Designing a minibinder against BamD

This site on BamD from Bacteroidota poses a mixed chemical problem: a greasy stretch near the N-terminus lies beside helices and loops bearing both acidic and basic side chains. A binder must cover the nonpolar surface without burying charges that have no partner. All structures and binding effects here are computed estimates that only experiments could confirm.

Target sequence: MCKKYIGLLLIMCVFAACGEYQKLLKSNDPELKYTKAIEYYDKKDYMRAQSLLDEVAHYYKGTERAEDVLNYLSKCYIGQKDYFSAGEYYQAYCRNYPKGRFAEEAFYMVGYCYYLESEDPRLDQNETYEAIKALQKFVDKYPEGENVTEAYNLLDELNDKLAYKELLSAKLYYNLGTYRGNNYEAAIIVANNALKKYPLTKHREELSFLVFASMYKQSVLSVVAKQDERYREAQDEYYSYINEYPNGKHRKEADRLNKEIEKFLKADRQNTNTENK

Starting binder, 94 residues: SSKEEERERKHRMQKLYLEIPGKAVDKVEAEGKEFDDLPPEEQQEILLDFMYDVIPDLDDLEIEELAKIFAEQFGGSPEQAEELARLLKERKRQ

A model of the two together, with the target as the first chain:
Amino acid sequence: MCKKYIGLLLIMCVFAACGEYQKLLKSNDPELKYTKAIEYYDKKDYMRAQSLLDEVAHYYKGTERAEDVLNYLSKCYIGQKDYFSAGEYYQAYCRNYPKGRFAEEAFYMVGYCYYLESEDPRLDQNETYEAIKALQKFVDKYPEGENVTEAYNLLDELNDKLAYKELLSAKLYYNLGTYRGNNYEAAIIVANNALKKYPLTKHREELSFLVFASMYKQSVLSVVAKQDERYREAQDEYYSYINEYPNGKHRKEADRLNKEIEKFLKADRQNTNTENK
Amino acid sequence: SSKEEERERKHRMQKLYLEIPGKAVDKVEAEGKEFDDLPPEEQQEILLDFMYDVIPDLDDLEIEELAKIFAEQFGGSPEQAEELARLLKERKRQ
């Protein structure tokens, strides 16, 4: 059918009342521009609101209203889903008005903007770290604040993302195994460091199982002189895993590996006992 | 960076989106008329003429971004933005 109608409808709806806006831009009345900018903001016309607020920002510099202008500019960028610019404007608000009327919200919004800009765990996590830093600063500064519960939820999500990134890295090492080195040792180190760094992550079970599975594989591939010690260490990790996750996702595989550990330890005990006969 | 280029393109197209109506209003006022007093059909024709005047100077990514801006202002879907971008690219080739 005719796709031209969709394009024409979109264009027609956007251009309503253009003359009024253009006259406001040419006006020498900054109070009117400010008032109309707020009206545009309330109508969700964030681009026109931002344009008018930019026009009057210099006029209000050094006045009490300068705080309001900066806060509204930040909110306009939020409405446009430009979270990078919004974050920069909220940071400027926090620097210039750390005890201002909107300071609590602005400190939260710095972290929230970084959170919204943060990437999938397989990509660079610079914004994730900045979000964590900003949200932690917010909860420390406003422990009874309106957004504290949400800030903790975002912190949990961001930390889980970082823990998941470490889990992917540890899984890669585990899958490489003995290829060009002892990758099982690397998997153990990465997974244990992740568990130490992110102790409350929802990925804790997967990390814990991976430590056990990697220790088992390392034991199997160890020289005879080290196998007894490493099998016992792997078994300690098995019990740690099943004690924390008795009905865990990996319980059956963990039990299977532990049966192999018990076969080794039983055979080793029998060899030690042959000296008594 | 790729993210930096996307932000700069978005800002350029937002500025253009706001400037097109200004040129239309200036032309009508230079003719001694008030833009808002014109019949709605005439207002739309003038705005479309200025829109079509800038399209040849835009690359495909700029047209796509401009279409996204229009769709967002209507509460439109990403599908509608893609459709508008396609229509504007077809107009450019003519």

The binder starts with its first helix running across the site, while a loop and three further helices meet the target's N-terminal region. Each design is compared with the parent sequence, meaning the best one so far. Mutations are always in the binder.

1. What happens with R7Y in helix 1, plus I69V and F74L in helix 3? Prediction: The design binds more weakly, so the parent sequence stays. Y7 still lies against target F84 and adds target D82, but the salt bridge to target E117 becomes a hydrogen bond. V69 keeps target M47, while L74 trades target L10 and V14 for M12. The lost charge pair may matter, though no mutation is tested alone.

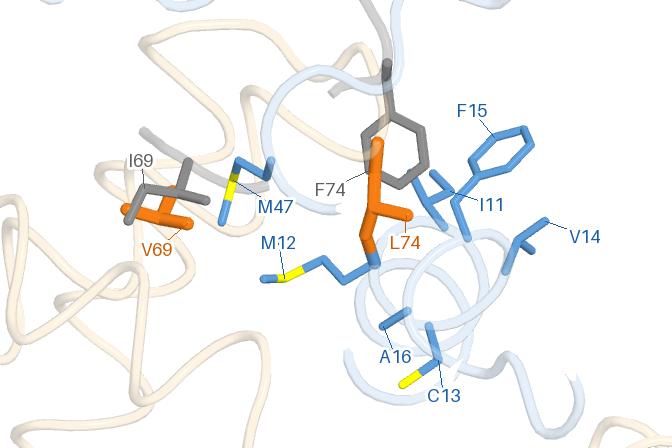
F74L and I69V near target M12, C13, V14 and M47, with old side chains in gray, new ones in orange and target residues in blue. These views use one predicted model apiece and draw its polar contacts as dashes; the discussion ignores those that don't recur across predictions.

2. What does R86Q do in helix 4? Prediction: Computed binding is about the same, and the mutation is not kept. R86 sits near the like charge of target K3, whereas neutral Q86 makes no lasting contact. Binder E83 also loses touch with that lysine. Any repulsion relieved here seems small or offset.

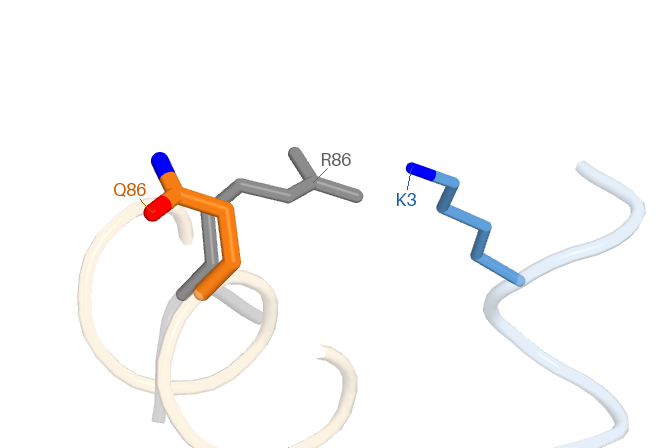
R86Q beside target K3.

3. How do L48Y in helix 2 and E83Q in helix 4 fare together? Prediction: They are expected neither to help nor to hurt, and the parent sequence stands. L48 touches target L8 and I11, but the larger tyrosine retains only L8. Q83 gives up the contact with target K3. Neither lost contact appears essential.

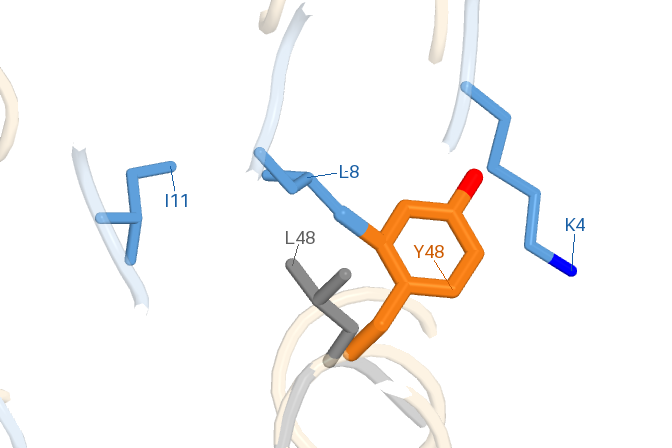
L48Y with target K4, L8 and I11.

4. What follows from E34K and F35M, in the loop after helix 1? Prediction: The pair is computed to be unfavorable and is dropped. In the parent sequence, E34 forms a salt bridge with target K23, and F35 rests on target C18. The new design cannot be placed reliably, so its contacts are unknown. A lysine facing a lysine, or the loss of the aromatic ring, could be responsible.

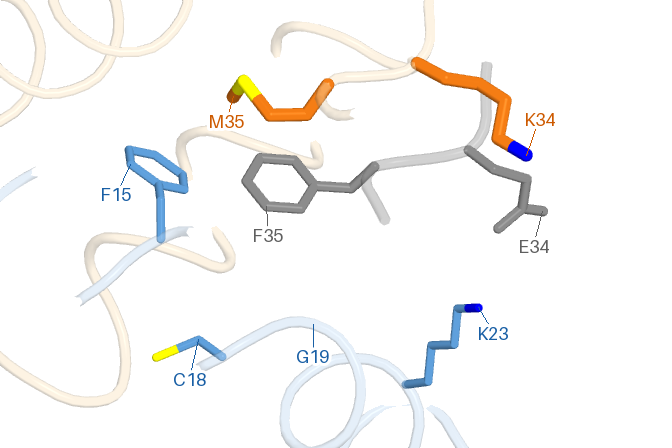
F35M and E34K with target F15, C18, G19 and K23.

5. What about G22A in helix 1 with F74N in helix 3? Prediction: This design is predicted to bind more tightly and becomes the parent sequence. Like the glycine, A22 only grazes target Q22. F74 lies against target L10, C13 and V14, whereas N74 just brushes the last two. Binder V25 gains target G19. These contacts hardly explain the gain; alanine may steady the helix, but either mutation could contribute.

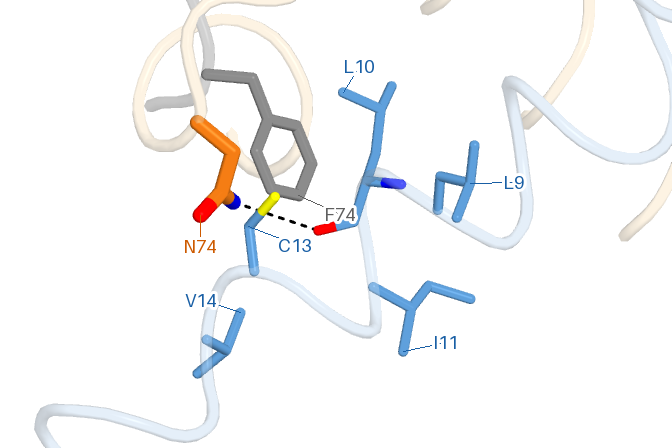
F74N near target L10, C13 and V14.

6. How does Q73R in helix 3 affect binding? Prediction: It is expected to hurt and is not adopted. The glutamine rests on target M47. The arginine moves to target V14 and forms a salt bridge with target D45, but also approaches the positive target R48. Binder Q14 loses its hydrogen bond to target Q80. In this setting, the new charge pair apparently fails to cover those costs.

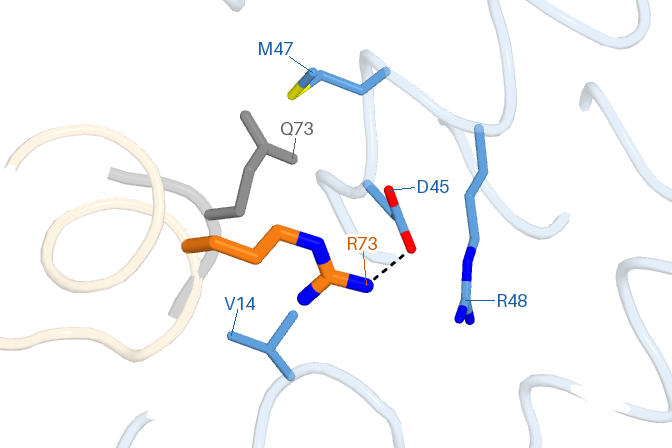
Q73R among target V14, D45, M47 and R48.

7. What if Q73R is paired with F50H in helix 2? Prediction: The combination is predicted to diminish binding, leaving the parent sequence in place. Neither side chain at position 50 holds a contact with the target. R73 now keeps target M47 while pairing with target D45, yet remains near target R48. That like-charge approach is a possible liability shared with the previous design.

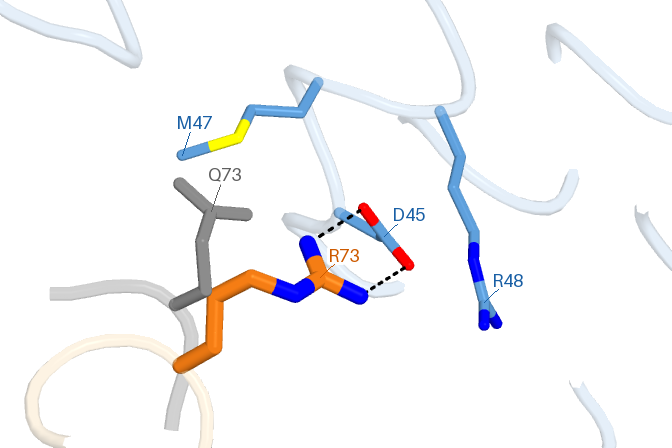
Q73R with target D45, M47 and R48.

8. What is the effect of H11R in helix 1? Prediction: No clear change in binding is computed, so histidine stays. H11 hydrogen-bonds to target D82, and R11 bonds to target S85 instead. One polar contact seems able to stand in for the other.

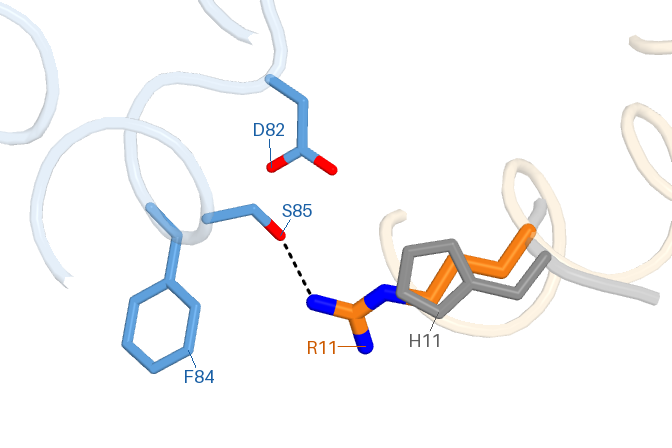
H11R near target D82, F84 and S85.

9. What does Q14P do in helix 1? Prediction: Weaker binding is expected, and the parent sequence is unchanged. Proline keeps the contact with target M47 but cannot make glutamine's hydrogen bond to target Q80. The binder shifts: its Y17 reaches target D45 and R48, while its V25 leaves target G19 and its Q73 leaves target M47. Proline can bend a helix, which may account for the movement.

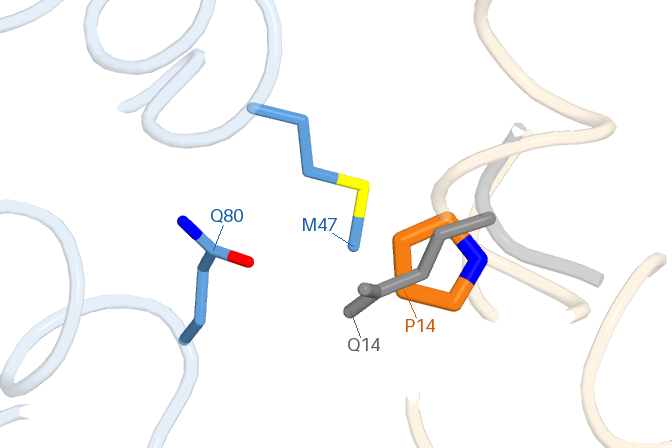
Q14P beside target M47 and Q80.

10. How does A22V in helix 1 fare? Prediction: It is predicted to boost binding and joins the parent sequence. Where alanine scarcely reaches target Q22, valine nestles against both Y21 and Q22 of the target. Binder D26 gains a hydrogen bond to target Q22, although binder D36 loses contacts with target G19 and E20. The branched side chain probably fills space that alanine leaves open.

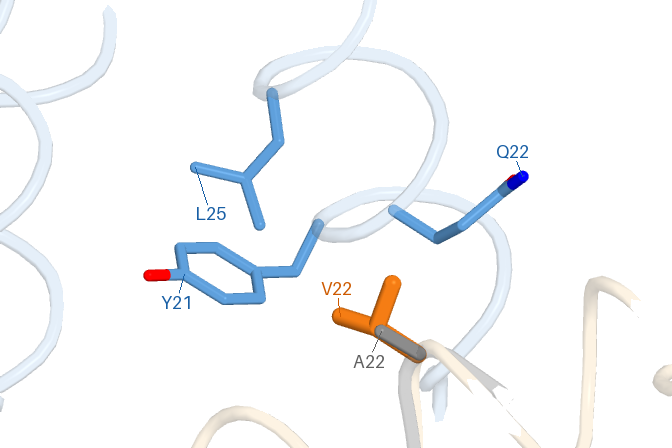
A22V with target Y21, Q22 and L25.

11. What comes of L18A in helix 1, with F70R and N74G in helix 3? Prediction: The set is computed to be strongly unfavorable and is discarded. In the parent sequence, L18 lies on target M47 and R48, F70 covers target I11, V14 and F15, and N74 hydrogen-bonds to the backbone of target V14. No dependable binding arrangement emerges for the new design. Removing nonpolar bulk and putting a charge by a greasy patch are both plausible causes.

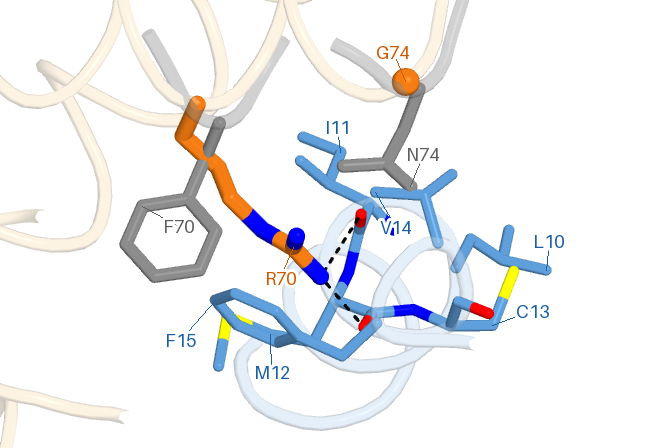
F70R and N74G by the target stretch from L10 to F15.

12. What happens with K3Q and V22L in helix 1, plus E34D in the loop? Prediction: Binding is expected to be much weaker, so none is kept. K3 forms salt bridges with target E117 and E119 and bonds to the E117 backbone; Q3 has only a hydrogen bond to E119. L22 keeps valine's contacts and adds target L25, and D34 still pairs with target K23. The missing positive charge is the leading suspect, though it is not isolated.

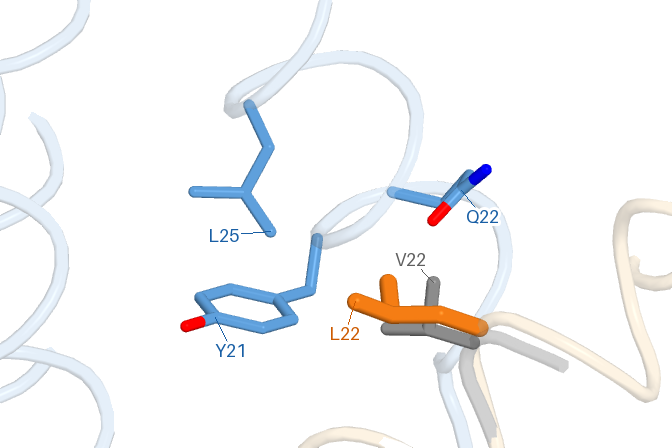
V22L against target Y21, Q22 and L25.

13. How do Q44M in helix 2 and F70E in helix 3 perform? Prediction: They are predicted to diminish binding sharply, and the parent sequence holds. M44 touches target M12, as glutamine does. E70 stays by target I11 and V14 and bonds to the I11 backbone, but loses target F15. Binder V22 also leaves target Y21. Placing a carboxylate among nonpolar side chains is likely to be costly.

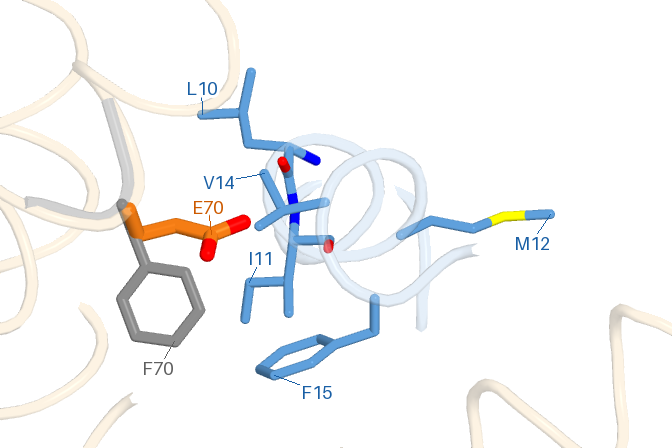
F70E near target I11, V14 and F15.

14. What about H11D and P21G in helix 1, with L47Q in helix 2? Prediction: The design is computed to be unfavorable and is set aside. D11 loses histidine's hydrogen bonds to target D82 and S85, perhaps because D82 repels it. G21 gives up proline's contacts with target F15 and C18, and Q47 leaves target F15 and only skims C18. The binder also shifts, so the loss cannot be assigned to one mutation.

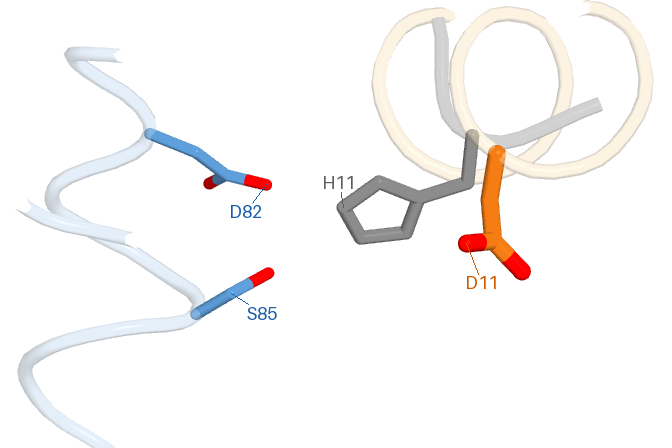
H11D beside target D82 and S85.

15. What follows from R7E and K10R in helix 1, plus L48A in helix 2? Prediction: These mutations are expected to hurt badly and are not carried forward. E7 still touches target F84, but exchanges the salt bridge to target E117 for a like-charge encounter with target D82. Position 10 remains marginal to target Q80, and A48 no longer reaches target L8. The charge reversal probably weighs most, though the lost leucine may contribute.

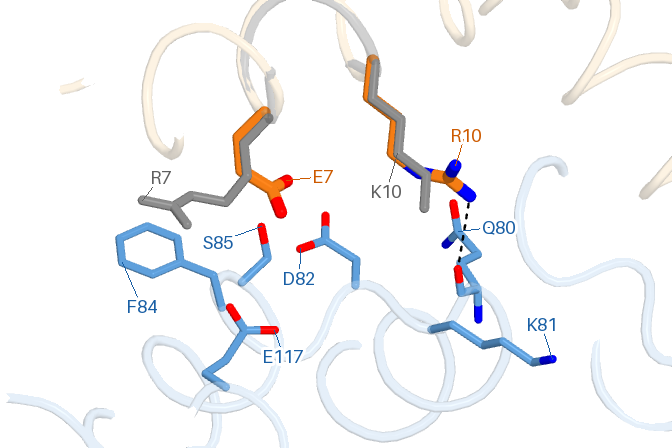
R7E and K10R near target Q80, D82, F84 and E117.

16. What does L18W do in helix 1? Prediction: The design is predicted to bind far more weakly, so leucine stays. L18 fits against target M47 and R48, but with tryptophan no trustworthy complex is found. The large, rigid ring may not fit the available space.

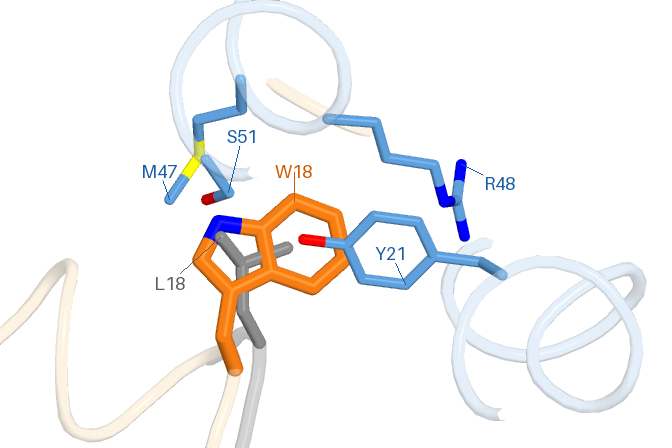
L18W with target Y21, M47, R48 and S51.

17. What happens with Q14P and P21E in helix 1, together with Q73R in helix 3? Prediction: The combination is computed to be favorable and becomes the parent sequence. P14 keeps target M47 but loses the bond to target Q80. E21 keeps target C18, leaves target F15 and forms a salt bridge with target R48. R73 touches target M47 and pairs with target D45, still close to R48. The binder shifts, bringing its R7 to target E127 and its H11 to target Y77, while its F70 leaves target I11 and V14. Q14P and Q73R are each predicted to hurt alone in an earlier parent sequence. E21 may offset the repulsion between the arginines, but it is never tested by itself.

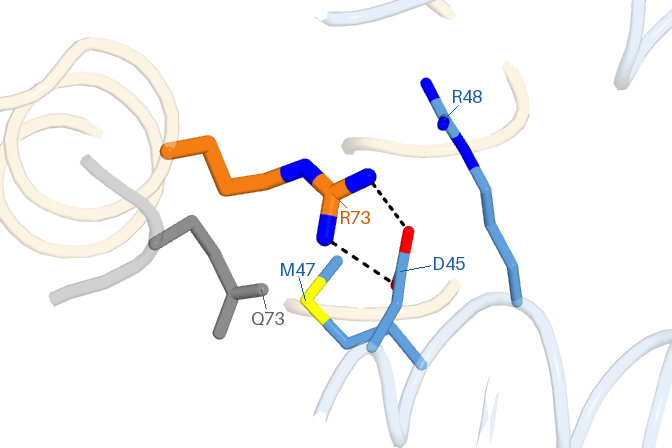
Q73R alongside target D45, M47 and R48.

Design 17 is the best overall, with a confidently modelled interface and far better predicted binding than the start. It carries Q14P, P21E, G22V (by way of alanine), Q73R and F74N.

Final binder: SSKEEERERKHRMPKLYLEIEVKAVDKVEAEGKEFDDLPPEEQQEILLDFMYDVIPDLDDLEIEELAKIFAERNGGSPEQAEELARLLKERKRQ

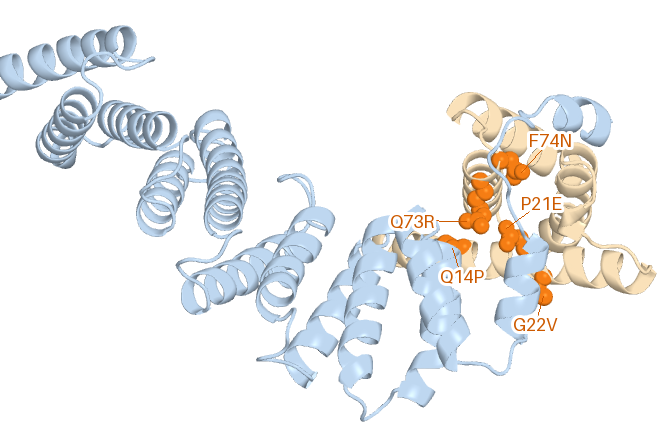
The final complex, with the target in pale blue, the binder in pale orange and side chains that differ from the start as orange spheres.

For this target, the predictions favor positive side chains at binder positions 3 and 7, facing target E117, E119 and E127, and histidine or arginine at 11, near target D82 and S85. They favor moderate nonpolar bulk in the middle of helix 1: leucine at 18 against target M47 and R48, and valine at 22 against target Y21. Acidic residues at 26, 29 and 34 meet target K23 and K26, while F35 and F70 cover nonpolar surface. Position 74 needs no aromatic ring. E21, paired with target R48, and R73, paired with target D45, are supported only as a set with P14.

The predictions argue against tryptophan at 18, and against adding P14 or R73 alone. With less certainty, because these mutations come in groups, they also disfavor losing the positive charge at 3 or 7, an acid at 7 or 11, lysine at 34, and either charge at 70.